Researcher: The target is a thioesterase domain-containing protein, with this sequence: MPADKLAADKLKADGWKIAETTGFLSLIGPLWERLKDGSLELALITEDKHHNRRGLVQGGVIMTFADRACGMAARFVSGKPTLATVQLDTHFVEAGKIGEILTTRPRVVRSTRSLIFITTEVTVEKRCIAMANGVFKILKTES

The starting design is a 64-residue minibinder: MLDFDAMTDEELFELMKAGNRALASGDFSDDDALAFLESMDDLSDEEEDALGDRILEAARRLYQ

This is the structural model for those sequences.
């Protein structure tokens, strides 16, 4: 659709790049990422494939988006590649509409040697549509 | 100071969730959340790593 191309052009102009993904993330993607002021950000252009039965953005898409962003931030700050999600609390505040661009900028609120506590808001421009807070465990090297 | 060794895995997991909520909101009025976070600060690196492993295993066991 022309609207999708316009959204992609805006993201490119603002320094966003398509993230490398596989599997399920590629199915809901493309996901966009950037590093701004030392913080990782993630974006998703919402399309018809993301709708629920009411024509709004599926809650599962929002949850997957938030989980991916938090996991990226946890790996970024810890420098460790292998993490397990222990918990991800998600609060749906407002509906997302198809065609809107979701953005999120996860914030590490506490990091210990093996646990990382992260919160993030999923927004459309300045409108918060969901909040997520997660706990991630840094896994020991398995080999 | 909480004695994590005296707690069940379920009790520990609920305390971790309370701590997570407090960190996310910035509201530390929940005594359980505050006690968890303060007790975690007193752990050595090795004790903290073991606690984290236990929390992860508790999550896996509770949701099987």
């Amino acid at each position: 659709m022309p609207a999708d191309k316009l959204a992609a052009d805006k993201l490119k102009a603002d320094g966003w790049k398509i993230a490398e993904t596989t599997g399920f993330l590629s199915l809901i993607g493309p996901l966009w990422e950037r590093l701004k002021d030392g913080s990782l950000e993630l974006a998703l252009i919402t399309e018809d494939k993301h709708h629920n039965r009411r024509g709004l953005v599926q809650g599962g898409v929002i949850m997957t988006f938030a989980d991916r962003a938090c996991g990226m931030a946890a790996r970024f700050v810890s420098g460790k590649p292998t993490l397990a999600t222990v918990q991800l609390d998600t609060h749906f505040v407002e509906a997302g509409k198809i065609g809107e661009i979701l953005t999120t900028r996860p914030r590490v609120v506490r990091s210990t040697r093996s646990l990382i506590f992260i919160t993030t808001e999923v927004t459309v421009e300045k409108r918060c549509i969901a909040m997520a807070n997660g706990v991630f465990k840094i896994l020991k090297t398995e080999s | 100071m909480l004695d994590f060794d005296a707690m069940t895995d379920e009790e520990l997991f609920e305390l971790m969730k309370a701590g997570n909520r407090a960190l996310a909101s910035g509201d530390f009025s929940d005594d359980d959340a505050l006690a968890f976070l303060e007790s975690m600060d007193d752990l050595s690196d090795e004790e903290e790593d073991a606690l984290g492993d236990r929390i992860l295993e508790a999550a896996r066991r509770l949701y099987q």

How does it sit on the target?

Modeller: Three helices lie against a site made mostly of strands. On binder helix 1, F13, M16, K17, N20, L23 and A24 cover a patch that includes target V86, Q87, V109, F117, N133 and V135. From helix 2, M40 rests on target T112 and F117, while L37 and D41 meet target R110. On helix 3, D45 and E48 face the target's T112 to S114 loop, D49 and D53 pair with target K137 and K140, and L56 lies against target A84 and K137. All structures and binding changes here are computed predictions, not observations.

Researcher: What does G19A do in the first round?

Modeller: It is predicted to be tolerated, with no real change. Neither glycine nor alanine at this helix 1 position keeps a contact with the target, although neighbouring N20 gains packing against target N133. The parent, meaning the best design so far, remains the starting sequence.

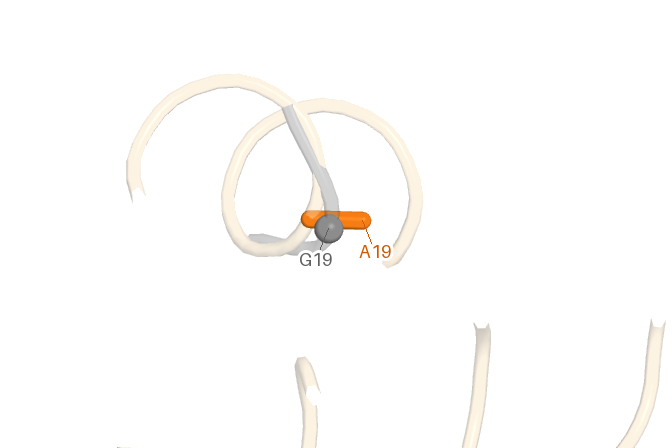
Close-up of G19A, with no target residue near enough to draw; in close-ups the old side chain is gray, the new one orange and target residues blue. These views use one predicted model apiece and draw its polar contacts as dashes; the description keeps to bonds found in a majority of the models.

Researcher: And A24H+E48S?

Modeller: The pair comes out level with the parent in silico and is not kept. In the parent, A24 touches target N133, and E48 hydrogen-bonds to target T112 and S114. The variant's placement is uncertain, so I cannot say what histidine or serine does instead.

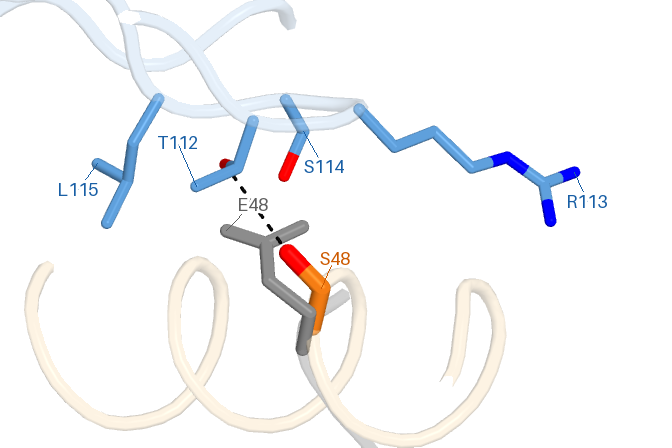
E48S with target T112, R113, S114 and L115.

Researcher: How does M16F+D45E fare?

Modeller: It underperforms in silico. Binder M16 normally lies against target V135, and D45 against target R113. A rigid ring or a longer acid might fit less well, but without a reliable pose or separate substitutions, neither can be blamed.

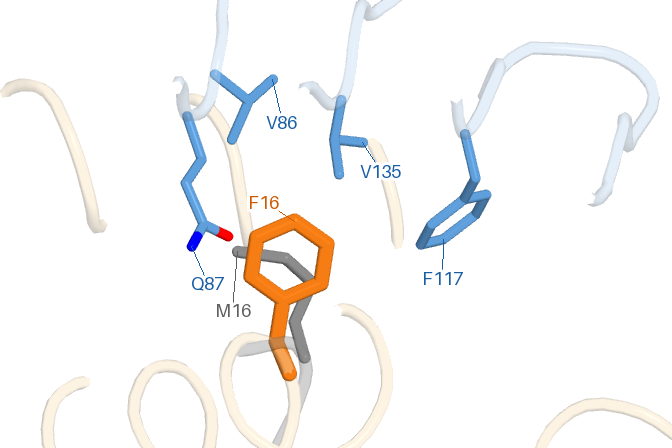
M16F with target V86, Q87, F117 and V135.

Researcher: What about G52K, on helix 3?

Modeller: That is predicted to be damaging. The glycine only grazes target S114, L115 and K137. The lysine variant has no dependable pose, but a long, positive side chain could be crowded there and repelled by K137.

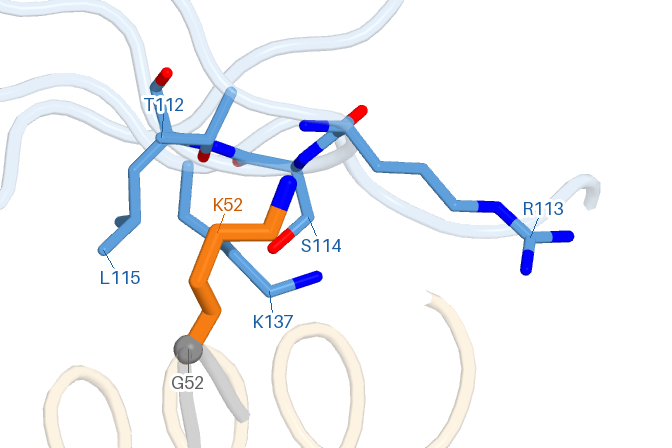
G52K laid onto the parent's pose, with target T112, R113, S114, L115 and K137.

Researcher: What happens with E48Y?

Modeller: It is predicted to destabilize the complex. The glutamate hydrogen-bonds to target T112 and S114, including the backbone of S114. Tyrosine may be too bulky to reproduce those bonds, though its own contacts cannot be assigned with confidence.

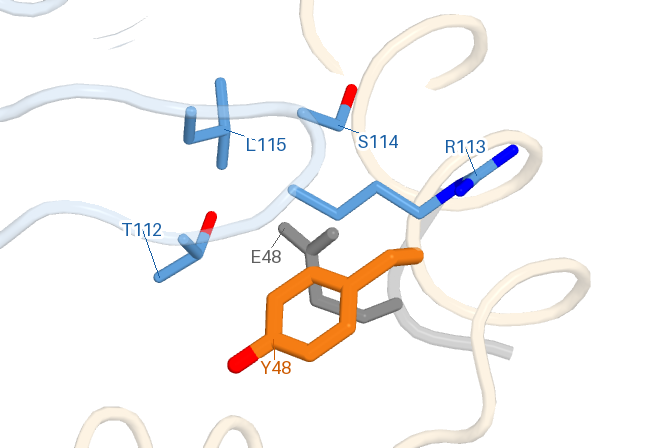
E48Y beside target residues T112 through L115.

Researcher: And L37E, on helix 2?

Modeller: The prediction is that it is tolerated, without a gain. Leucine's packing against target R110 becomes a salt bridge, and binder N20, F36 and M40 pick up contacts with target N133, F117 and R110, respectively. The ion pair may only repay the cost of taking water away from its charges. The parent stays.

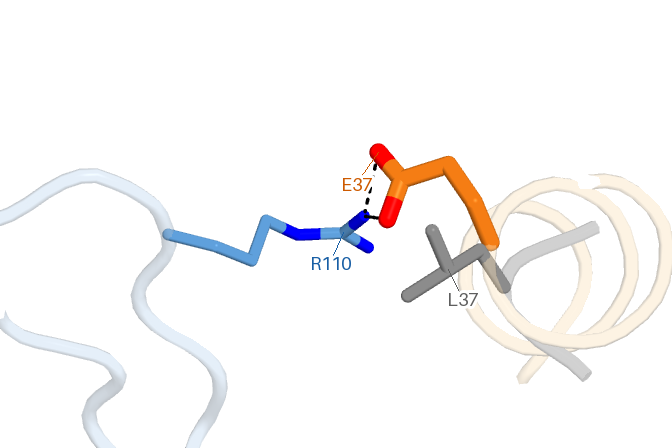
L37E with target R110.

Researcher: What does E48N do?

Modeller: It outperforms the parent in silico by a wide margin and becomes the new parent. Asparagine keeps the hydrogen bonds to target T112 and S114, adds one from its own backbone to S114, and packs against target R113 in place of T112. A shorter, neutral amide that both donates and accepts hydrogen bonds plausibly lets helix 3 settle closer to this loop. Serine may be too short to do the same, and tyrosine too large.

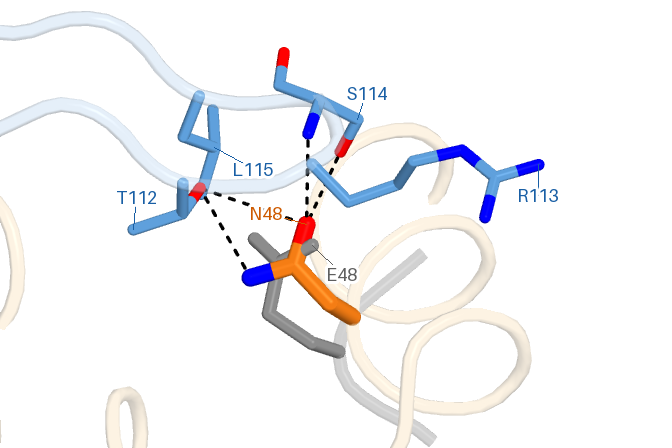
E48N with target T112, R113, S114 and L115.

Researcher: With N48 in place, how does F13Y+N20L do?

Modeller: It is predicted to be advantageous, and both substitutions carry forward. Binder N20 hydrogen-bonds to target Q87 and the backbone of N133 while touching F117 and V135. Leucine gives up those bonds and lies across target F117, N133, G134 and V135, a largely nonpolar patch that may suit it better. At binder position 13, phenylalanine's packing on target V86 gives way to tyrosine's light touch on V86 and Q87. Since the two arrive together, the credit belongs to the pair.

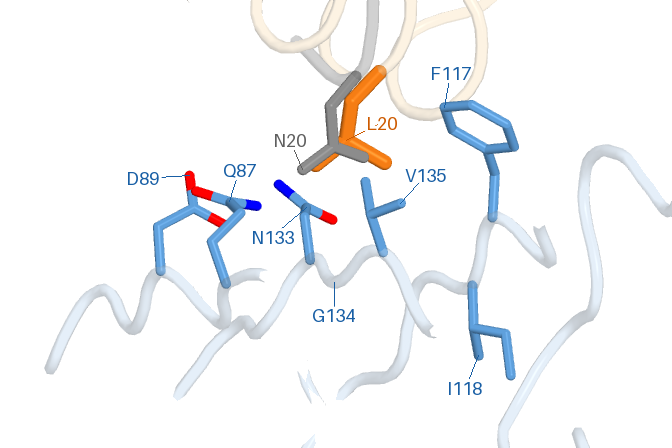
N20L with target Q87, D89, F117, I118, N133, G134 and V135.

Researcher: What is the result for D49P?

Modeller: It is predicted to be severely damaging. The aspartate forms salt bridges with target K137 and K140. Proline has no charge to offer them and lacks the backbone hydrogen a helix needs, so it may also distort helix 3. Both reasons are inferences, as the variant cannot be placed reliably.

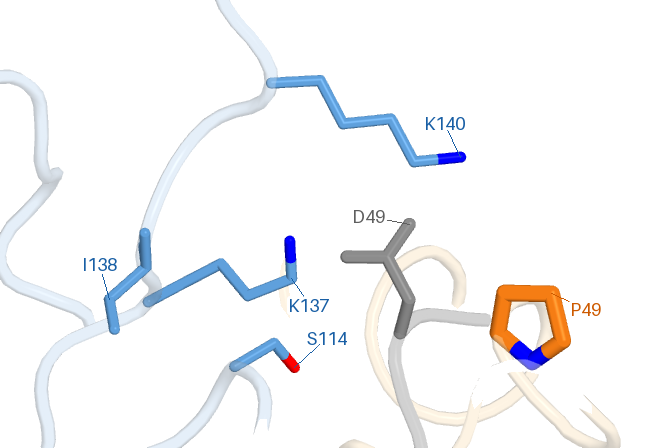
D49P laid onto the parent's pose, with target S114, K137, I138 and K140.

Researcher: And D42A?

Modeller: This round is neutral in silico, and the parent is unchanged. Neither residue at this helix 2 position holds a contact with the target, which may be why the charge is dispensable.

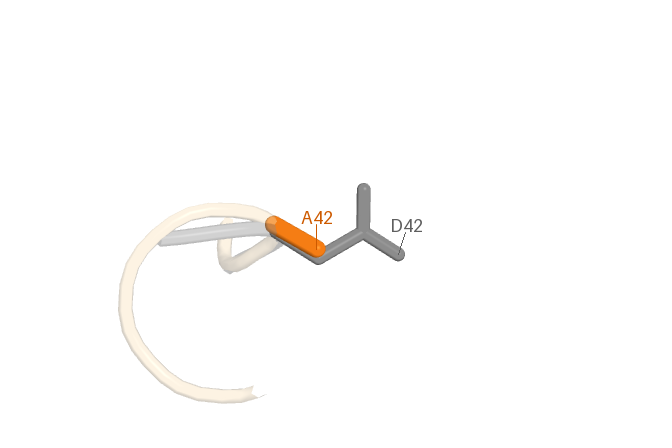
D42A, with no target residue close enough to draw.

Researcher: How about Y63N, near the end of helix 3?

Modeller: It is predicted to stabilize the complex, so it joins the parent. Neither tyrosine nor asparagine steadily touches the target, and the contacts do not explain the gain.

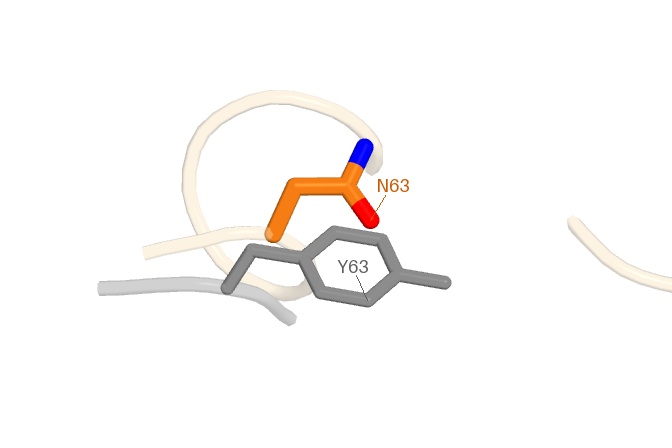
Y63N, with no target residue within drawing range.

Researcher: What does G19A do on this parent?

Modeller: Here it underperforms in silico. Glycine has no lasting contact, whereas alanine brushes target F117, and binder L37 gains packing and a backbone hydrogen bond with target R110. Those additions do not account for a loss. Since the same substitution is tolerated in the starting design, the intervening changes, perhaps the adjacent L20, may leave less room for a methyl group.

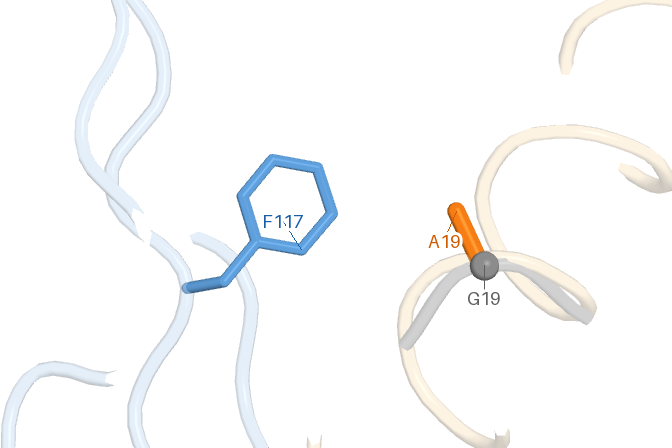
G19A with target F117.

Researcher: What comes of D53S+E57A?

Modeller: The combination is predicted to be damaging. Binder D53 forms a salt bridge with target K137, which serine hardly reaches. Position 57, also on helix 3, has no stable contact before or after. The lost ion pair is a likely cause, but this round cannot separate the two substitutions.

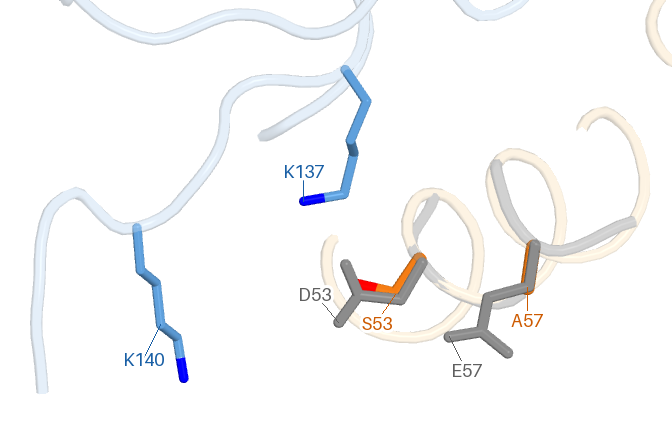
D53S+E57A with target K137 and K140.

Researcher: And L12A+D53S?

Modeller: That pair underperforms heavily in silico. The bridge to target K137 again dwindles to a faint touch. Binder position 12, on helix 1, does not engage the target as leucine or alanine, so the contacts leave the larger drop unexplained. The leucine might support the binder's own fold.

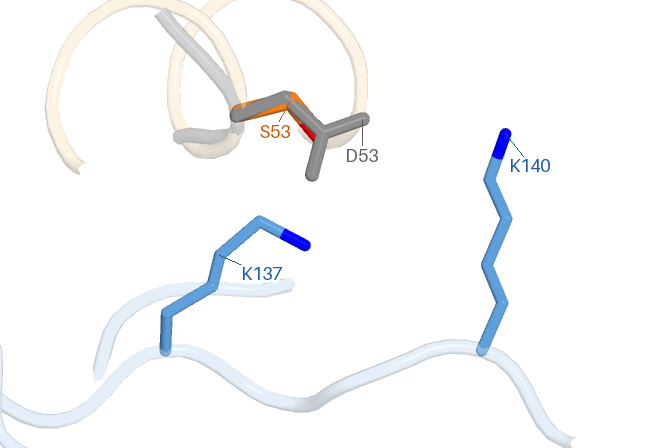
D53S, from L12A+D53S, with target K137 and K140.

Researcher: How does A18Q+D53S compare with the parent?

Modeller: It is predicted to destabilize the complex. Neither alanine nor glutamine at position 18 on helix 1 makes a persistent target contact, so the visible change is once more the missing bridge to target K137.

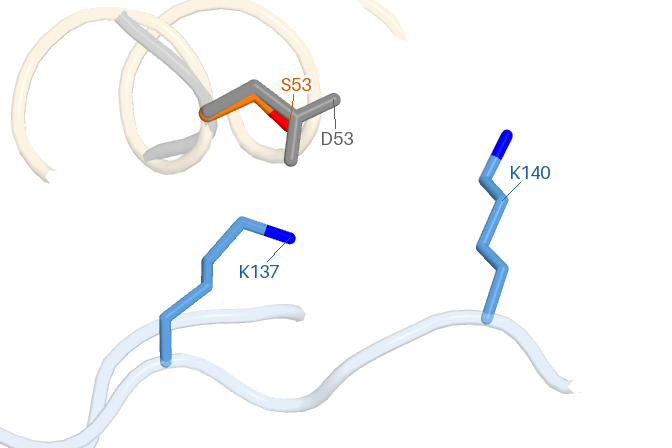
D53S, from A18Q+D53S, with target K137 and K140.

Researcher: What about A24R?

Modeller: In silico, it underperforms. Arginine rests on target N133 just as alanine does, without finding a salt bridge. Along helix 1, M16 gains contact with target V86, while Y13 loses the hydrogen bond it makes to target Q87 in this parent. The larger side chain may nudge the helix out of position.

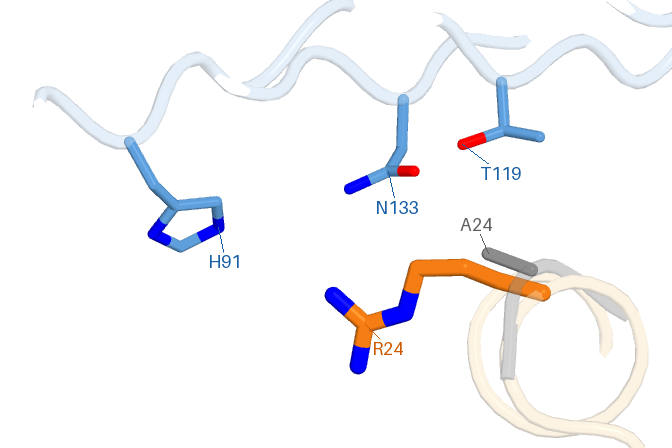
A24R with target H91, T119 and N133.

Researcher: And D53S by itself?

Modeller: Alone, it is predicted to be damaging. Trading the salt bridge to target K137 for serine's glancing contact appears sufficient for a loss, so E57A and A18Q need not be harmful themselves. The steeper fall with L12A+D53S suggests that removing binder L12 carries an additional cost.

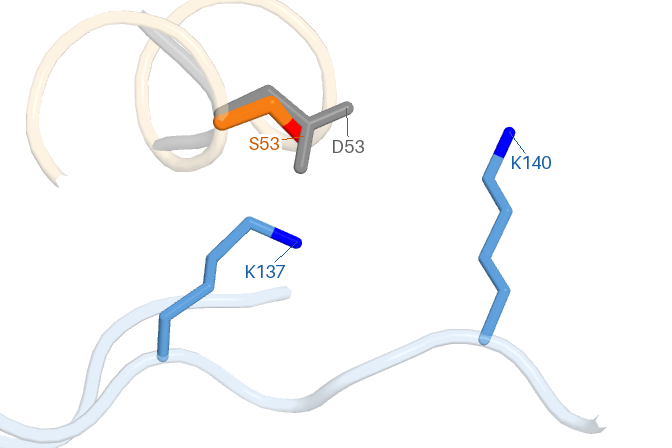
D53S with target K137 and K140.

Researcher: What does L37K do?

Modeller: It is predicted to destabilize the complex strongly. In this parent, leucine only skims target R110, and so does lysine. Helix 1 changes more. Binder Y13 swaps its side-chain hydrogen bond to target Q87 for packing and a backbone bond, and A24 gains a backbone bond to target R107. Meanwhile, binder M16 and K17 lose their packing on target V135 and Q87. Repulsion from R110 may shift the binder, which would fit the tolerance for glutamate here in the starting design.

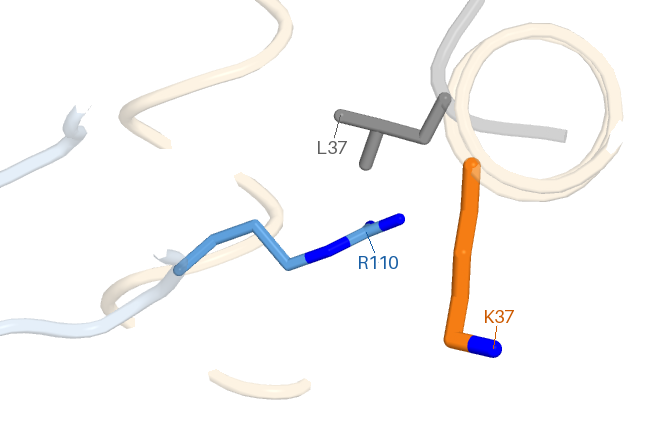
L37K with target R110.

Researcher: Which design is best overall?

Modeller: The one carrying F13Y+N20L+E48N+Y63N, which far outperforms the start in silico and has a confidently predicted interface: MLDFDAMTDEELYELMKAGLRALASGDFSDDDALAFLESMDDLSDEENDALGDRILEAARRLNQ

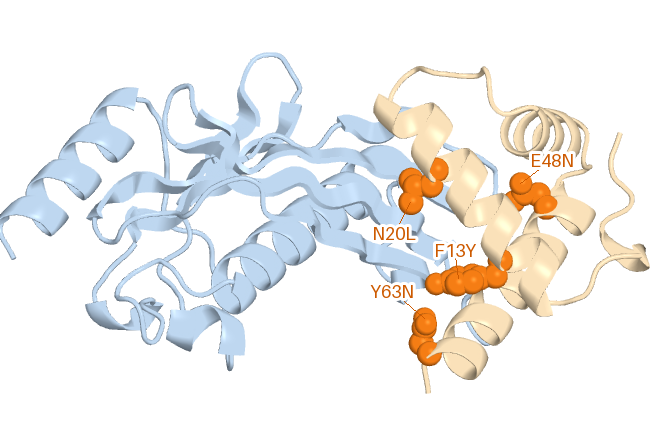
The whole final complex, with the target pale blue, the binder pale orange and the side chains that differ from the start as orange spheres.

Researcher: So what does this target want from a binder?

Modeller: The predictions favor a nonpolar centre with well-matched polar contacts around it. Binder M16, L20, L23 and M40 gather on target F117 and its neighbours, while L56 covers target A84, V86 and K137. At the edge, binder Y13 and K17 meet target Q87, although Y13 and L20 are supported only as a pair. The largest single gain comes from a compact amide at binder position 48, hydrogen-bonded to target T112 and S114. Acids suit the target's positive residues, with binder D41 facing R110, D49 facing K137 and K140, and D53 facing K137. Asparagine is also favored at binder position 63, for no reason the contacts reveal.

On the binder, the predictions argue against lysine at 37 or 52, near the target's own positive charges, and against arginine at 24, tyrosine at 48, proline at 49, serine at 53 and the M16F+D45E pair. They also favor keeping G19 in the final design, and probably L12, even though neither holds a steady contact with the target.